# Shaping a nanobody to a dehydratase

A glutamate sits on a helix of 3-hydroxylacyl-(acyl carrier protein) dehydratase, a negative charge among largely hydrophobic neighbours. The surface around it is the target site for a 126-residue nanobody. Nothing here was measured: both the structures and the effects on binding come from computation.

The target sequence: MSMLSADHYLPHESPMVLLDKVLSVTEETALCSVVVSENGVLAPFLNARGALPAWYALELIAQTVGVWSGWHGAQSGEPPQVGMLLGGRALKCSVPEFAAGSELFISVSMVLRDEKLASFEGVICIKQEKDNLQVAKGRLNTYQPDKDELIKLTQGKQE

The starting nanobody: QVQLQESGGGLVQAGGSLRLSCAASGGIDDSYAMAWFRQAPGKAREFAAGIRLLSGLTDYEDSVKGRFTISRDNAKNTMYLQMNSLKPEDTAVYYCAATQLMLIGARISPEYVSYWGKGTQVTVSS

Structure prediction before any mutation:
Amino acid sequence: MSMLSADHYLPHESPMVLLDKVLSVTEETALCSVVVSENGVLAPFLNARGALPAWYALELIAQTVGVWSGWHGAQSGEPPQVGMLLGGRALKCSVPEFAAGSELFISVSMVLRDEKLASFEGVICIKQEKDNLQVAKGRLNTYQPDKDELIKLTQGKQE
Amino acid sequence: QVQLQESGGGLVQAGGSLRLSCAASGGIDDSYAMAWFRQAPGKAREFAAGIRLLSGLTDYEDSVKGRFTISRDNAKNTMYLQMNSLKPEDTAVYYCAATQLMLIGARISPEYVSYWGKGTQVTVSS
Repeated sequence: MSMLSADHYLPHESPMVLLDKVLSVTEETALCSVVVSENGVLAPFLNARGALPAWYALELIAQTVGVWSGWHGAQSGEPPQVGMLLGGRALKCSVPEFAAGSELFISVSMVLRDEKLASFEGVICIKQEKDNLQVAKGRLNTYQPDKDELIKLTQGKQE
Repeated sequence: QVQLQESGGGLVQAGGSLRLSCAASGGIDDSYAMAWFRQAPGKAREFAAGIRLLSGLTDYEDSVKGRFTISRDNAKNTMYLQMNSLKPEDTAVYYCAATQLMLIGARISPEYVSYWGKGTQVTVSS
């Protein structure tokens, strides 16, 4: 099955799409890529050096989980669904920013699934001539509400 | 239950500044995104600025980018909107919003907001 661009598998109104390509999706994994470039999707987020600040790492990982979810939804004819980020932990970055020209590879692997709850481990690597350099990793805990839960959650009590 | 209380609105001359605060109680934690929306007379409520509490990721509507800054105080569960270089077009009721229904990004869609504040009026005179 050919992969569409990352924005296809993500909710289209929000958020900002920070990924270029979907390279693979399996039952428990996804791999995406993006280039740190003034001519690409990251252009609005680059600092004065043309680099992407490293604190964007968690969002890159989260969007790759979003791609995993959207791709599997598409296999059953469902549009991209809104999910919940219950928490993230253990984000570690070895650099303060991702240098201009870098190609980032973001992989996520499901490490726990219990009905609508899932936990993913995410890793960001930069491709180098000889090997890949890991520059960030973290964990995300997610929840996918069903339609009834979505209705209840959007009816929040204001008083 | 989550409650959001805005403060800091008022009357200011064009070119001036205001800082809005949104105090959150009742269980807001880092799993939430929070945002400021605004509603000018006769118009729909529109996203102005948002922040992911876990990562600090922010996003801004184009018309306020560079003039408005969203931030938070981790210790107090309080979100702020620093509004500089105010224009008469910024006149609106500003609403604090929060949701967990947001896996990615910092731009909250209004249909997925779980909790709204009551709003605070900002009036910018020429």

Residues are numbered sequentially along each chain, without an antibody numbering scheme. Each mutant is built on the baseline, the best design so far, and compared with it.

## The flanks, in CDR3 and CDR1

The binder's Ser114, late in CDR3, hydrogen-bonds to the backbone of target Leu153 and pairs backbone to backbone with Gly156. Is Ser114→Tyr predicted to be an improvement or a regression? A regression, with no reliable placement on the target. A bulky ring probably cannot hold its hydroxyl where serine does.

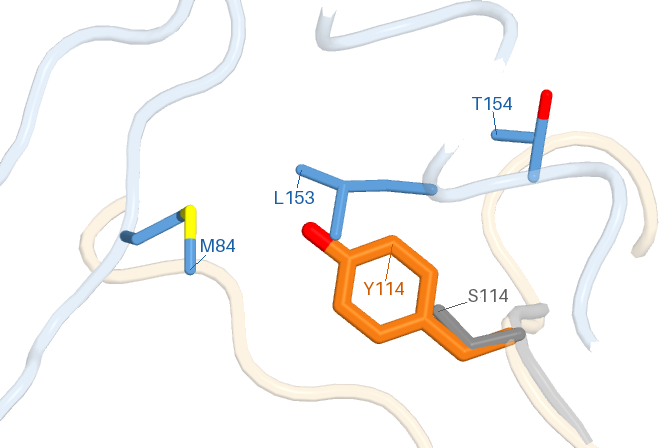
Ser114→Tyr, overlaid on the baseline pose near Met84, Leu153 and Thr154, with the old side chain gray, the new one orange and target residues blue. Here and below, any dashes link polar atoms that lie close in one sampled model; some don't hold up in repeat predictions, and the text doesn't count them.

In CDR1, Ser31 rests against the target's Leu86. Is the Ser31→Thr mutant a stronger binder in the model? No, a weaker one, and its position is uncertain. The added methyl group may crowd the loop, but the contacts offer no clear explanation.

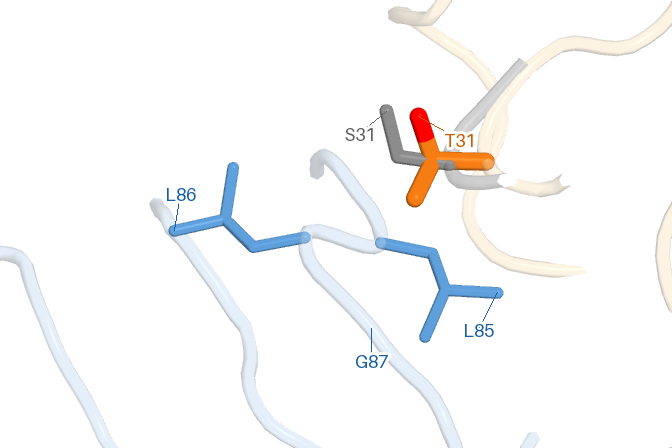
Ser31→Thr beside target Leu85, Leu86 and Gly87.

## The CDR2 patch

The binder's Leu54 lies against target Leu58, Leu85, Gly87 and Gly88, while its Asp59 touches Met16. How does Leu54→Arg + Asp59→Ser alter predicted recognition? Recognition worsens greatly, and no dependable pose emerges. A charge among leucines could be costly, though the effects of the two substitutions cannot be separated.

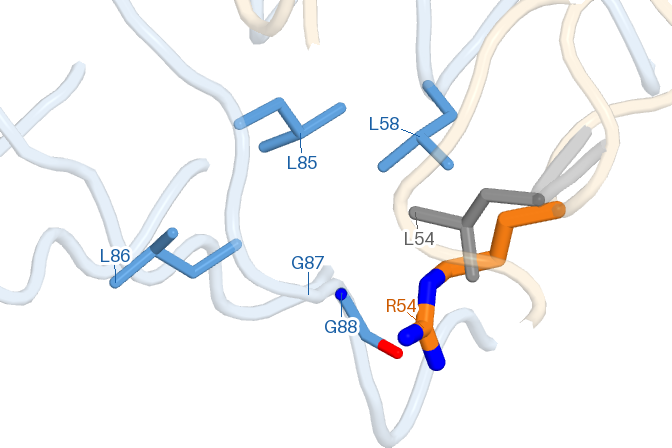
Leu54→Arg, overlaid on the baseline pose near target Leu58, Leu85, Gly87 and Gly88.

Tyrosine would offer that same leucine and glycine patch a ring and a hydroxyl. Is Leu54→Tyr a good idea or a bad one for modelled binding? A bad one here: binding drops and the model cannot place the mutant with confidence. Perhaps the ring lacks room as this baseline sits.

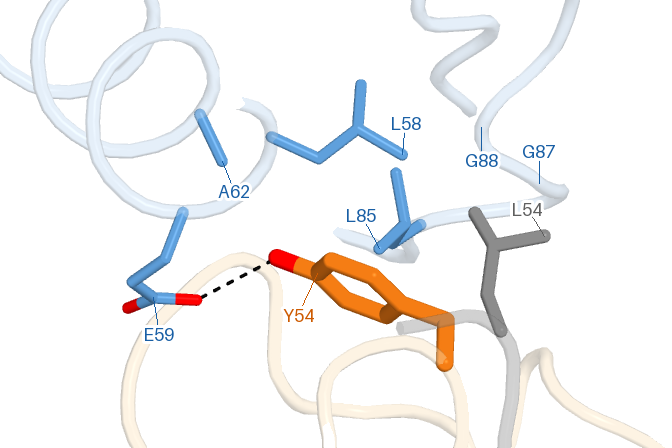
Leu54→Tyr among target Leu58, Glu59, Ala62 and Leu85.

## The middle of CDR3

The binder's Ile104 nestles against target Leu10 and the helix residues Ala62 and Gln63. After Ile104→Met, does predicted binding go down? Yes, it does, and the pose becomes doubtful. Methionine is also hydrophobic, but its flexible chain may fit less snugly than branched isoleucine.

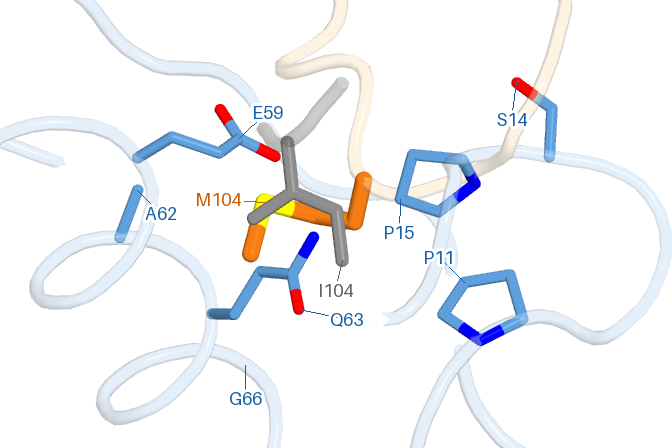
Ile104→Met, overlaid on the baseline pose near target Pro11, Ala62, Gln63 and Gly66.

Nearby, Met102 makes a backbone hydrogen bond with target Gly83, and Ala106 has no lasting contact. Does Met102→Ile + Ala106→Lys come out as a computed improvement or a regression? An improvement, and it becomes the baseline. Ile102 keeps the backbone bond and also meets target Leu85, while Lys106 lies against Pro11.

The pose shifts too. In CDR2, Arg52 gains a salt bridge and Ser55 a hydrogen bond, both with target Glu59. The binder's Gln1 leaves Lys157, its Leu57 leaves Trp55, and its Leu103 loses a backbone bond to Gly83. The gain may come from this resettling as much as from the new contacts, and neither substitution can be credited alone.

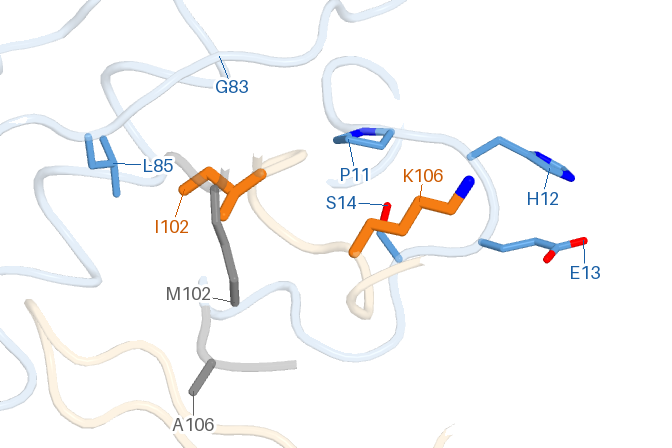
Met102→Ile + Ala106→Lys with target Pro11, Ser14, Gly83 and Leu85.

In this pose, Ile104 still touches target Ala62 and Gln63. Is Ile104→Phe expected to bind more strongly? No, more weakly. The ring keeps Ala62 and reaches Gly66 and Leu85, but gives up Gln63. Elsewhere, the binder's Arg52 picks up Met16 and its Ser31 loses Leu86. With methionine also faring worse, the spot seems to reward isoleucine's shape over hydrophobic bulk.

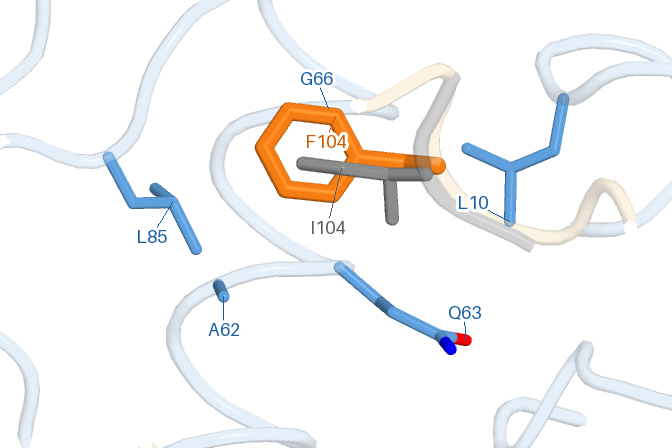
Ile104→Phe near target Ala62, Gln63, Gly66 and Leu85.

## Around the target's Glu59 and the neighbouring loops

The binder's Ser55 sits against target Glu59 and hydrogen-bonds to it, while Arg107 in CDR3 only grazes Pro15. What does Ser55→Asp + Arg107→Trp do to modelled recognition? It worsens sharply, leaving no trustworthy pose. Aspartate would put a negative charge beside the glutamate, a plausible cause, although the large tryptophan could contribute.

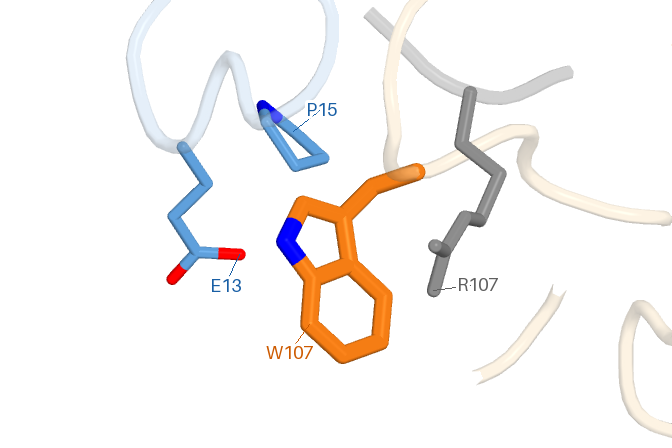
Arg107→Trp, overlaid on the baseline pose near target Glu13 and Pro15.

Leu57 in CDR2 touches target Met16, Leu18, Phe45, Tyr56 and Glu59. Is Leu57→Gly good or bad for predicted affinity? Very bad, and the binder finds no convincing position. Removing the side chain probably leaves a hydrophobic hollow empty and loosens the loop.

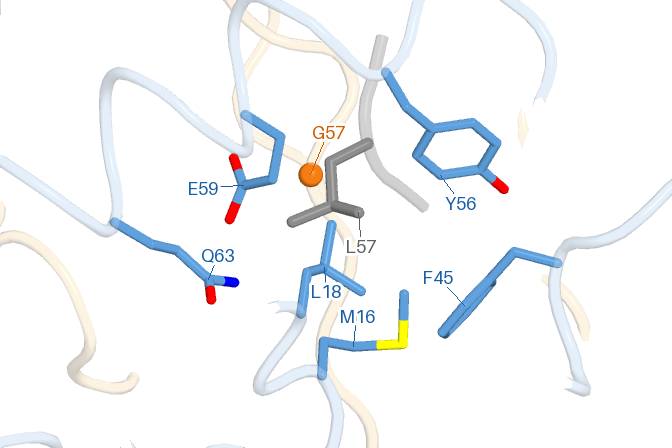
Leu57→Gly amid target Met16, Leu18, Phe45, Tyr56 and Glu59.

With Leu57 in that hollow, the baseline also sets Leu103 of CDR3 against target Pro11, Pro80, Gln81 and Val82. Does computed binding fall after Leu57→Tyr + Leu103→Arg? Yes, steeply, and the placement is unreliable. Tyrosine may overfill the hollow, arginine may suit a mostly nonpolar surface poorly, or both.

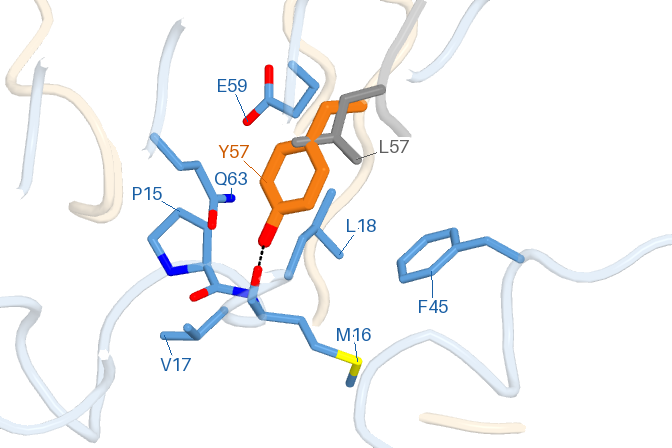
Leu57→Tyr near target Met16, Leu18, Phe45 and Glu59.

Arg52 in CDR2 leans on target Glu59 and forms a salt bridge with it. Would Arg52→Asn improve on the baseline or regress in the model? It regresses a long way, with no settled pose. Asparagine is shorter and neutral, so lost reach, lost charge or both may be responsible.

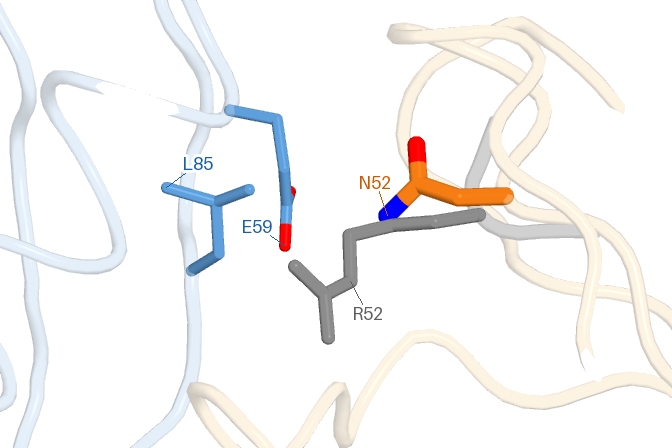
Arg52→Asn beside target Glu59 and Leu85.

## CDR3 along the target's loops

The binder's Leu103 spans target Pro11 and the stretch from Pro80 to Val82. Does Leu103→Pro make a stronger predicted binder? No, a far weaker one, whose pose is unresolved. Proline restricts the backbone, which may disturb the bond between neighbouring Ile102 and target Gly83.

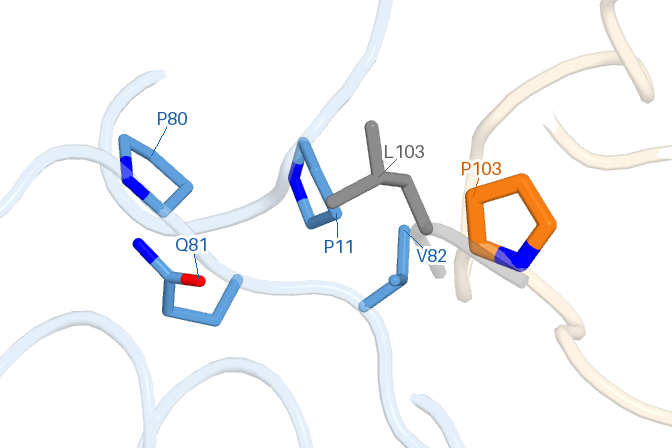
Leu103→Pro with target Pro11, Pro80, Gln81 and Val82.

The binder's Gly105 brushes target Ser14 through Val17, as well as Gln63, and its Tyr115 makes no consistent contact. How does computed recognition change with Gly105→Thr + Tyr115→Phe? It deteriorates badly, and the model cannot dock the mutant confidently. There may be no room for a side chain at position 105, though the lost tyrosine hydroxyl cannot be ruled out.

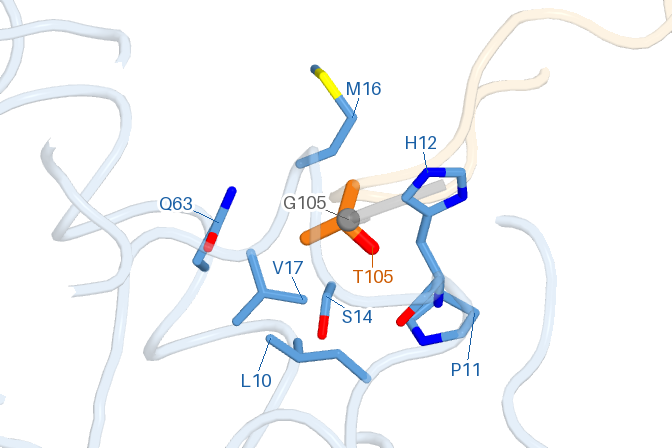
Gly105→Thr near target Ser14, Met16, Val17 and Gln63.

Back at Leu103, against target Pro11 and Pro80 to Val82, isoleucine would move the side chain's branch closer to the backbone. Is Leu103→Ile a good move or a bad one for expected affinity? A good one: predicted affinity rises, and the mutant becomes the baseline. Ile103 keeps only Pro11 and Val82, so added contact does not explain the gain. Its branching may steady the loop in a useful shape that proline cannot adopt.

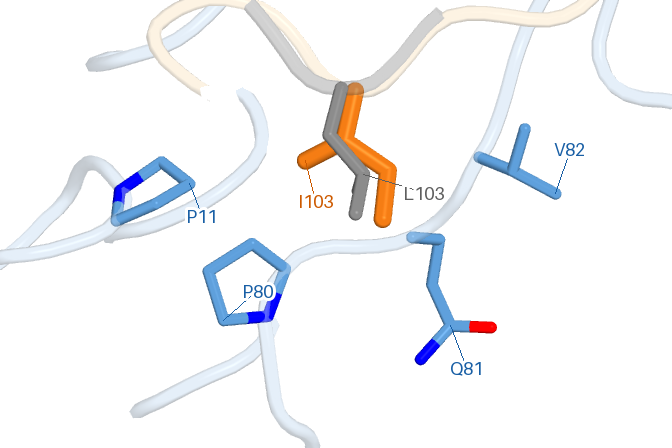
Leu103→Ile with target Pro11, Pro80, Gln81 and Val82.

The binder's Leu101 sits among target Val82, Met84, Leu150 and Leu153, and its Tyr112 also touches Val82. After Leu101→Trp + Tyr112→Glu, does modelled binding decline? Yes, by a wide margin, with no credible pose. Tryptophan may be too large for this cluster, and glutamate brings a charge next to valine. Either could be the cause.

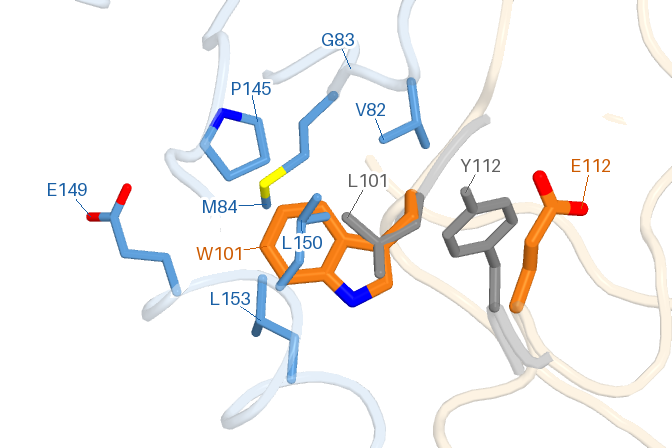
Leu101→Trp + Tyr112→Glu, overlaid on the baseline pose near target Val82, Met84, Leu150 and Leu153.

## Where CDR2 meets the helix

In the current baseline, Leu54 still contacts target Leu58, Leu85, Gly87 and Gly88. On this background, is Leu54→Tyr a predicted improvement or a regression? An improvement, and it is kept. Tyr54 lies against Leu58, Glu59, Ala62 and Leu85 and hydrogen-bonds to Glu59. The binder's Arg52 loses its salt bridge and meets Met16, while its Ser31 leaves Leu86.

The same substitution fared worse in the starting design. The intervening CDR3 changes, with their shift in pose, probably let the ring settle where its hydroxyl can reach the glutamate. The result also suggests that Arg52 offers more than its salt bridge.

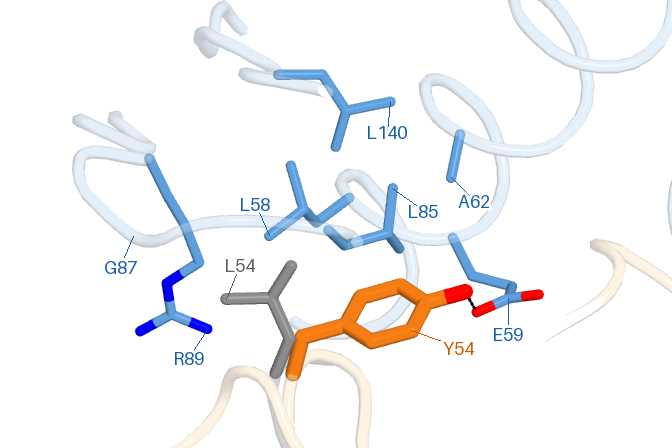
Leu54→Tyr among target Leu58, Glu59, Ala62 and Leu85.

## The whole interface

The best design overall carries Leu54→Tyr + Met102→Ile + Leu103→Ile + Ala106→Lys. It is predicted to bind far better than the start, although confidence in its interface is only moderate.

Its sequence: QVQLQESGGGLVQAGGSLRLSCAASGGIDDSYAMAWFRQAPGKAREFAAGIRLYSGLTDYEDSVKGRFTISRDNAKNTMYLQMNSLKPEDTAVYYCAATQLIIIGKRISPEYVSYWGKGTQVTVSS

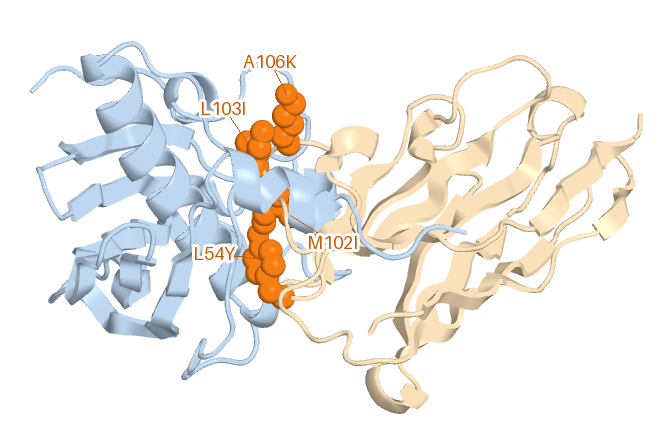
The final complex, with the target pale blue, the binder pale orange and the side chains that differ from the start as orange spheres.

The predictions favor a binder that offers the target's Glu59 hydrogen-bond donors within a hydrophobic surround. In CDR2 that means Ser55 and, with the revised CDR3, Tyr54. Leu57 fills the hollow by target Met16, Leu18 and Phe45, and the long Arg52 also reaches Met16.

In CDR3 they favor medium-sized aliphatic side chains: Leu101 against target Met84, Leu150 and Leu153, Ile103 by Val82, and Ile104 against Ala62 and Gln63. Ile102, bonded to the backbone of Gly83, and Lys106, on Pro11, are supported as a pair. Gly105 bonds to target Ser14 through its backbone, and the small Ser114 ties onto Leu153 and Gly156.

They disfavor removing the side chain at binder position 57, asparagine at 52, proline at 103, methionine or phenylalanine at 104, tyrosine at 114 and threonine at 31. Charges on the hydrophobic patches, an acid facing Glu59 and extra bulk at 101 or 105 also look risky, though these appear only in double substitutions. Finally, a substitution disfavored in one pose can be favored once the rest of the interface has moved.